# A helical miniprotein against a Gemmatimonadota DsbA family protein

The binder covers a mostly helical surface of a DsbA family protein from a Gemmatimonadota bacterium, where nonpolar and charged side chains lie together beside a loop. All structures here are computed, and each change in binding is a prediction rather than a measurement.

Target sequence, possibly one domain of the protein: MTPPTLVLPHGVLDPERRLRVPVEAADRFRPTSGVVTLVAYADFECPDCQAFHGVFGALSEELRERVRFVHRHFPLVSSRPRAMQSALAVEAAGAQGAFWPMYDRLLEMDPRRGPGELDRVAAELGLDVERLHRDVRERTHAERIWRDMRGGRASGVTGTPGLFLEGASYRPVLREDALEADLRAALDAVGG

Starting binder, 64 residues: MLNKEEKKRFYYLLTARAAKLMNPKAPFTKSDYKEFARLFKKKYGVELSSIKTKKEFFDFPLDN

Predicted structure:
Amino acid sequence: MTPPTLVLPHGVLDPERRLRVPVEAADRFRPTSGVVTLVAYADFECPDCQAFHGVFGALSEELRERVRFVHRHFPLVSSRPRAMQSALAVEAAGAQGAFWPMYDRLLEMDPRRGPGELDRVAAELGLDVERLHRDVRERTHAERIWRDMRGGRASGVTGTPGLFLEGASYRPVLREDALEADLRAALDAVGG
Amino acid sequence: MLNKEEKKRFYYLLTARAAKLMNPKAPFTKSDYKEFARLFKKKYGVELSSIKTKKEFFDFPLDN
Repeated sequence: MTPPTLVLPHGVLDPERRLRVPVEAADRFRPTSGVVTLVAYADFECPDCQAFHGVFGALSEELRERVRFVHRHFPLVSSRPRAMQSALAVEAAGAQGAFWPMYDRLLEMDPRRGPGELDRVAAELGLDVERLHRDVRERTHAERIWRDMRGGRASGVTGTPGLFLEGASYRPVLREDALEADLRAALDAVGG
Repeated sequence: MLNKEEKKRFYYLLTARAAKLMNPKAPFTKSDYKEFARLFKKKYGVELSSIKTKKEFFDFPLDN
């Protein structure tokens, strides 16, 4: 059965520009129980990604629990020198069971942060800081990051955040009320 | 085409090469280049030397 055409009250949805890499069990996503899927190809050093995180995080818990949020790495390595290191760091935290806590902290950090802020956050999360540094230095998790970047480019992502809502390219109006209305419209269409 | 150990080494070197292109002081030896070039050709079937610029490197389709 072909899904119904999704019409959003605020954001721009392009159903002709589709996510080319389906969401898999190995993806980084939360919550497991989400009904509508929102995929973000993102760079931790990108101000627009940080802004999106802030707006999405301000939505009610009730709404966020119904949206399966999927993070895929898209570090803009040619323009943001620290982007790859941040992607490696969050995956290193993930290997210690703390992907989403570190994800949130990295997107909330002041981009002018001193070199000790990552270490302080890692220690607060109870991580083995020496292991995290080794994994970043040895690029332990680089394959996943480059795989995500390939998938983003194949899906037409050229900047961050590259968002896909129910598989269609999505550009939100970045305000809490507008994003909420768009996501509720998507929930109604899936349920409906 | 790359086996599991070759894939791990390839992505380590890919990341190191990207860092070198952005910072000339980043470590990337002649030995690293030769090994990366061999793995690159094995993975994609094209010579690494055919990529002449930073833009071409970062724009290179990494799909297999």

The binder meets the target with helices 1 and 3. Each mutant is made from the working design, the best so far, and compared with it. Mutations always refer to the binder.

## The middle of helix 1

L14V shortens a leucine that rests against the target's W146. The mutation is predicted to be strongly deleterious. No reliable bound structure emerges, so the cause is an inference: valine is still hydrophobic, but may not reach the indole ring, and it suits a helix less well.

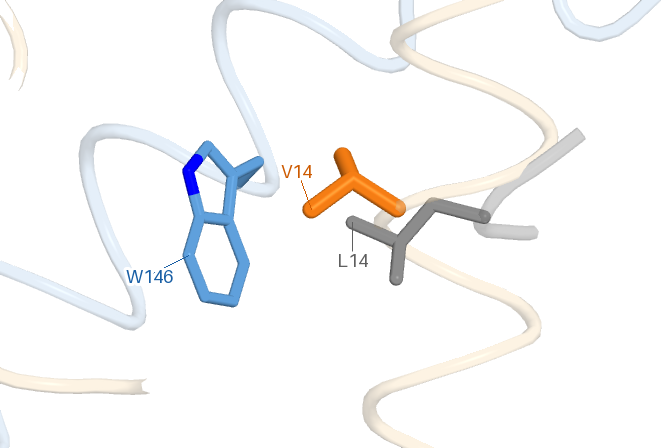
L14V beside target W146, with the old side chain in gray, the new one in orange and target residues in blue. Dashes in these pictures mark polar contacts in a single prediction; the text counts only contacts that most of the models share.

K7N+Y11N+T15Y+A16D changes much of the helix's contact face. K7 forms a salt bridge with target E143, and Y11 lies against A142, E143 and W146. T15 touches M84 and R139 and hydrogen-bonds to W146, while A16 grazes R139. The mutant ranks far lower. Its placement is uncertain, and the loss of a charge, the loss of a ring and the added bulk could all contribute.

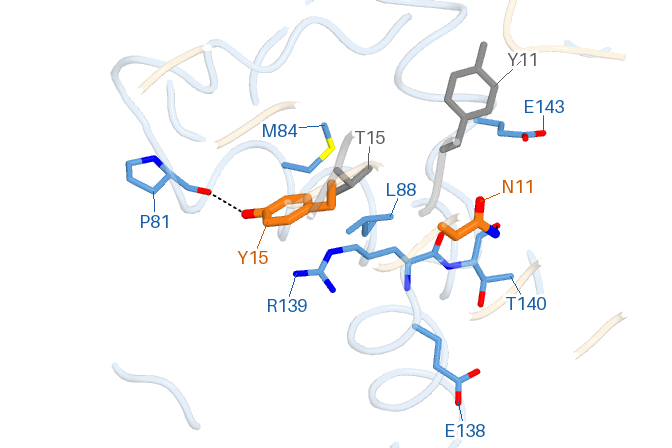
T15Y and Y11N with target residues including M84, E138, R139 and E143.

T15S removes only a methyl group from the threonine that contacts target M84, R139 and W146. This is computed to be highly unfavorable. The complex cannot be modelled with confidence, although serine keeps a hydroxyl. The methyl probably fills space or holds the hydroxyl in position for W146.

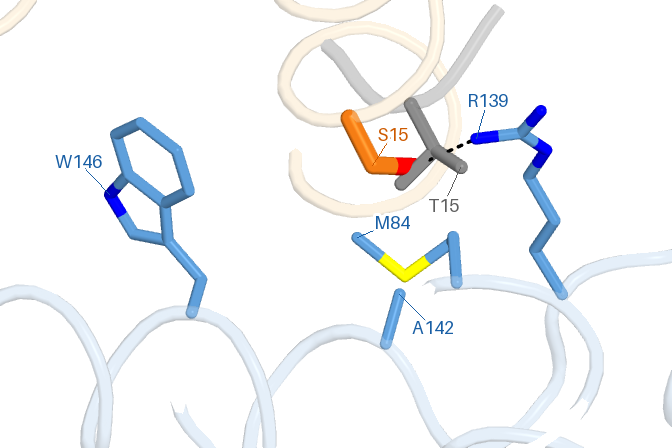
T15S among target M84, R139, A142 and W146.

T15E puts a longer, acidic side chain among the same neighbors. It ranks lower, again without a trustworthy binding geometry. Any attraction to target R139 appears insufficient, and together the variants suggest a snug site that suits threonine's size and shape. The starting sequence remains the working design.

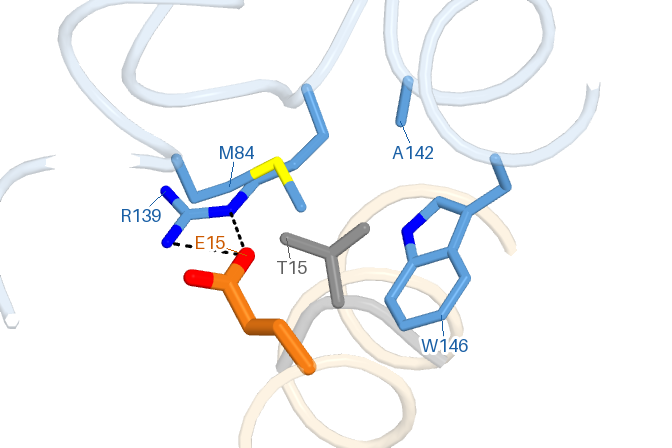
T15E with target M84, R139, A142 and W146.

## The edges of the interface

M22V replaces a helix 1 methionine that touches S78 in the target's loop. The change is predicted to be beneficial and is carried forward. Valine keeps the S78 contact, so the contacts alone do not explain the gain; a compact side chain may simply lose less freedom on binding.

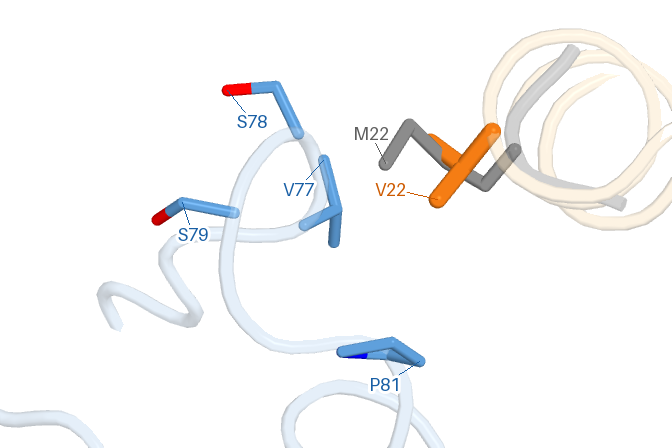
M22V beside target V77, S78, S79 and P81.

N3T+K7R+K25S+D63W alters the salt bridge from K7 to target E143, along with three residues that have no lasting target contact. This mutant ranks higher and becomes the working design. R7 preserves the salt bridge, while T3 and S25 stay clear of the target. W63, on helix 3, lies against target W146 and R150 and makes a backbone-mediated hydrogen bond to R150, while binder L62 stops packing against that arginine. The added aromatic surface is a plausible cause, but no mutation here is tested alone.

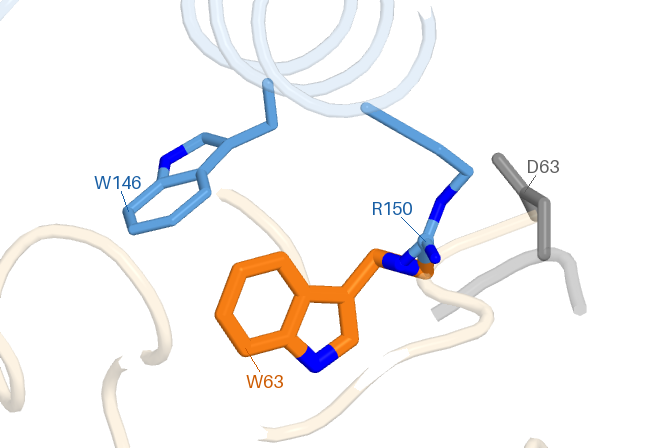
D63W next to target W146 and R150.

## The aromatic contacts

Y11F+L14R+F58V+N64Q spans both contacting helices. Y11 sits against target A142, E143 and W146, and L14 against W146. F58 now touches V77 and S78 and has a backbone hydrogen bond with R153, while N64 only brushes R150. The combination is computed to be strongly unfavorable, and no dependable complex is obtained. A charge at position 14 and a missing ring at 58 could each disrupt nonpolar packing, though their effects cannot be separated from the rest.

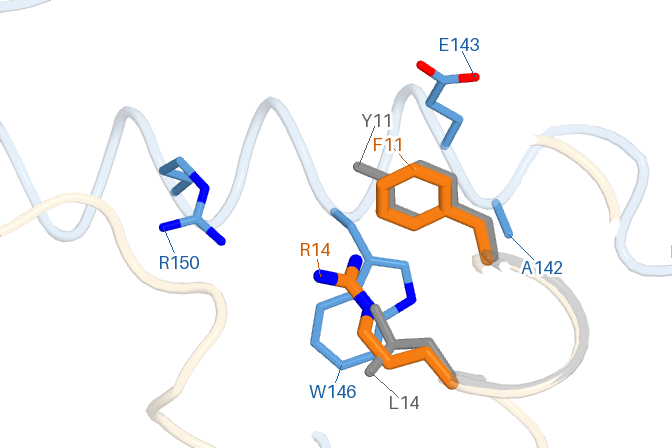
Y11F and L14R, laid onto the earlier design's pose, near target A142, E143, W146 and R150.

Y11W enlarges the ring that meets target A142, E143 and W146. The mutation is predicted to be deleterious. Tryptophan keeps E143 and W146 and adds a hydrogen bond to E143, and binder V22 picks up target P81, but the A142 contact disappears. The larger ring probably seats less well, and the new contacts do not appear to compensate.

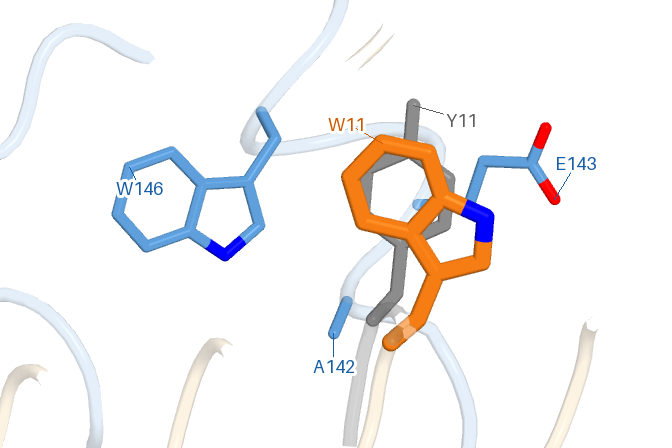
Y11W against target A142, E143 and W146.

## The N terminus and helix 3

M1G removes the first side chain, which has no persistent contact with the target. It is predicted to be neutral and is not kept. Glycine makes no contact either, as expected for a terminus outside the interface.

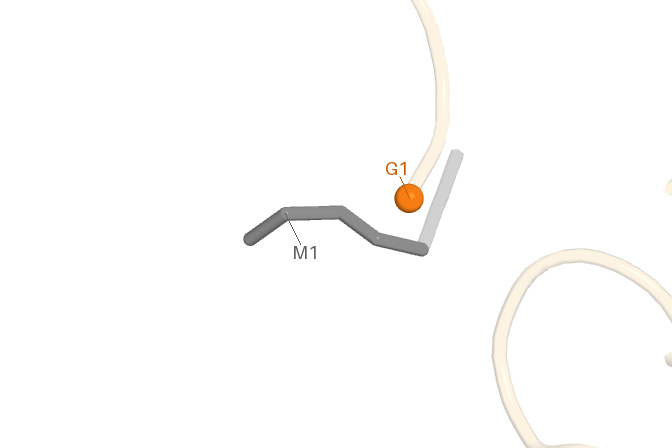
M1G, with no target residue close enough to draw.

P61V replaces a helix 3 proline that does not steadily touch the target. The result is computed to be highly favorable, and this becomes the working design. V61 now rests on target W146. Elsewhere, binder Y11 gains a hydrogen bond to R150, D59 forms a salt bridge with R153, and V22 reaches P81, while W63 no longer packs against R150. Valine supplies nonpolar surface and restores the backbone NH that proline lacks, which may let helix 3 settle differently and account for the more distant changes.

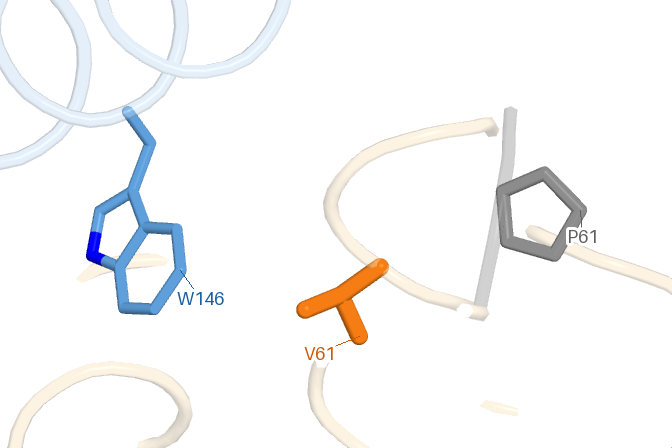
P61V beside target W146, with the old binder laid onto the new pose.

## Along the arginine-rich face

Y12H changes the helix 1 tyrosine that lies on target E138 and R139. The mutant ranks about the same, so tyrosine stays. Histidine retains both contacts and adds a hydrogen bond to the E138 backbone. Either ring seems adequate, and the extra bond may merely replace one with water.

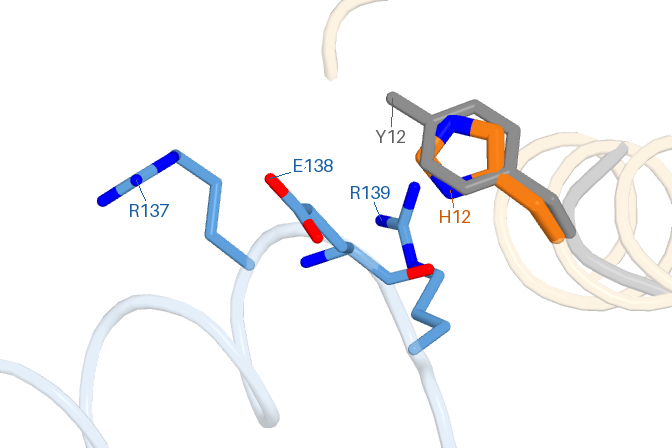
Y12H near target R137, E138 and R139.

Y11F+A16V+F58A+L62I again involves both helices. Y11 contacts target A142, E143 and W146 and hydrogen-bonds to R150, while A16 skims R139. F58 covers V77, S78 and W146, and L62 meets W146, M149 and R153. This set is predicted to be severely deleterious. F11 keeps its packing but loses the hydrogen bond, and V16 remains marginal. A58 loses steady contact, I62 retains only R153, and the salt bridge from binder D59 to R153 is gone. Helix 3 giving up its hold around W146 is a likely cause, though the missing tyrosine hydroxyl may matter too.

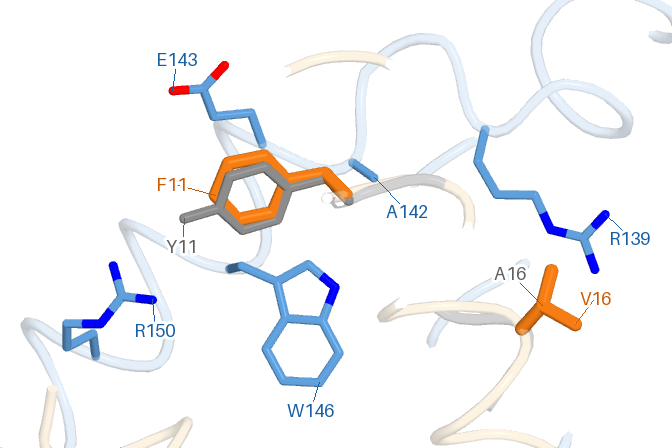
Y11F and A16V with target R139, A142, E143, W146 and R150.

## The binder's periphery

M1G+T3N+S31A+E56A changes two residues near the N terminus, one in helix 2 and one in helix 3, none in regular contact with the target. The predicted effect is neutral, and the working design stands. The replacements also stay off the target, which probably explains the tolerance.

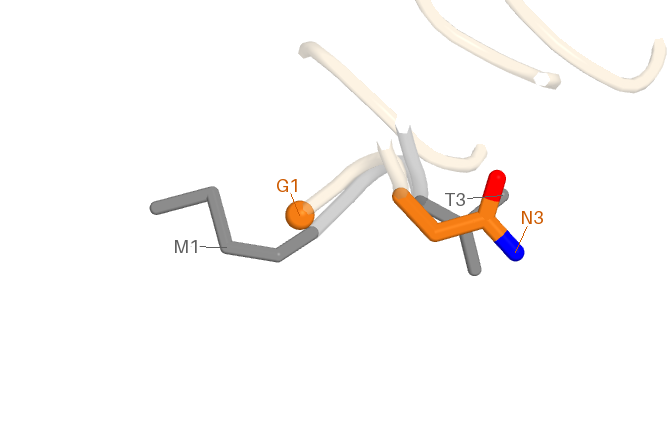
M1G and T3N, with no target residue near enough to show.

A16S adds a hydroxyl to the alanine that just reaches target R139. Its rank is essentially unchanged, and it is not adopted. Serine is equally marginal there. The modelled contacts of binder V22 with P81 and V61 with W146 drop out, which cautions against crediting the earlier P61V gain to those contacts alone.

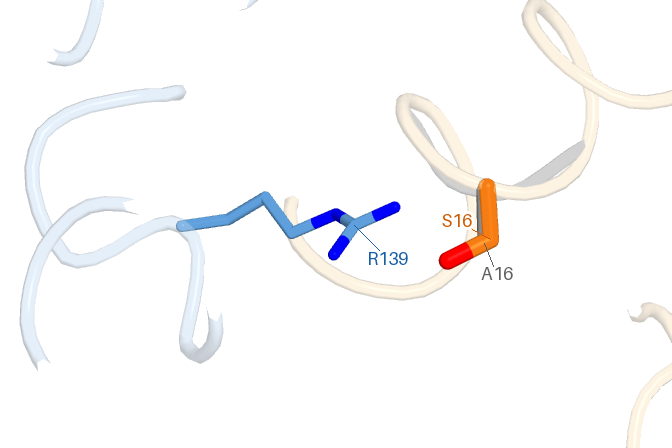
A16S beside target R139.

S31A, now on its own, removes a hydroxyl from a helix 2 residue with no stable target contact. It is computed to make no appreciable difference and is left out. Alanine likewise stays outside the interface.

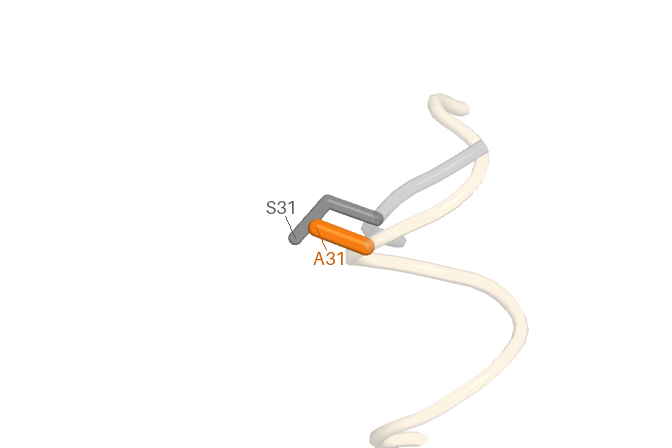
S31A, with no target residue within drawing range.

## What the target favors

The best design carries N3T+K7R+M22V+K25S+P61V+D63W. It ranks far higher than the start, and its interface is predicted with confidence.

Final binder: MLTKEERKRFYYLLTARAAKLVNPSAPFTKSDYKEFARLFKKKYGVELSSIKTKKEFFDFVLWN

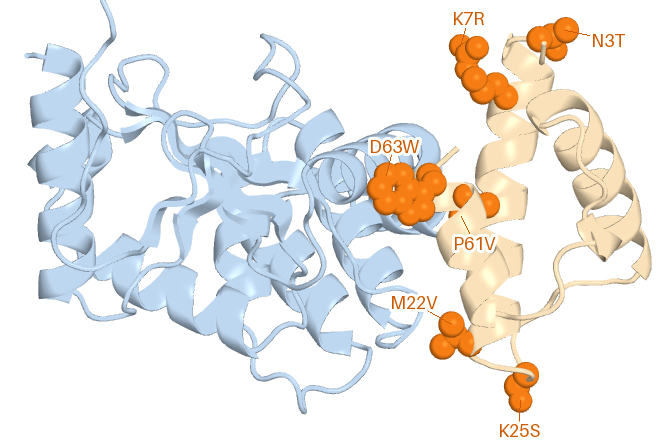
The final complex, with the target in pale blue, the binder in pale orange and side chains that differ from the start as orange spheres.

The predictions favor surrounding target W146 from both helices. Helix 1 supplies Y11, L14, T15 and A18, with the clearest preferences being tyrosine over tryptophan at 11, leucine over valine at 14, and threonine at 15 for its combined packing and hydrogen bond. Helix 3 supplies the hydrophobic F58, V61 and L62, with valine much preferred to proline at 61. The evidence for keeping F58 and L62 comes only from combined mutants.

Around this core, the modelled interface pairs a positive residue at binder position 7 with target E143, the Y11 hydroxyl with R150, and D59 and W63 with R153. A compact valine at 22 suits the target loop at S78 and P81, and either tyrosine or histidine at 12 covers E138 and R139.

The predictions argue against trimming the side chains around W146, lengthening or charging position 15, or accepting poorer packing for an extra hydrogen bond. The substitutions tried at binder positions 1, 3, 16, 31 and 56 offer no clear gain by themselves.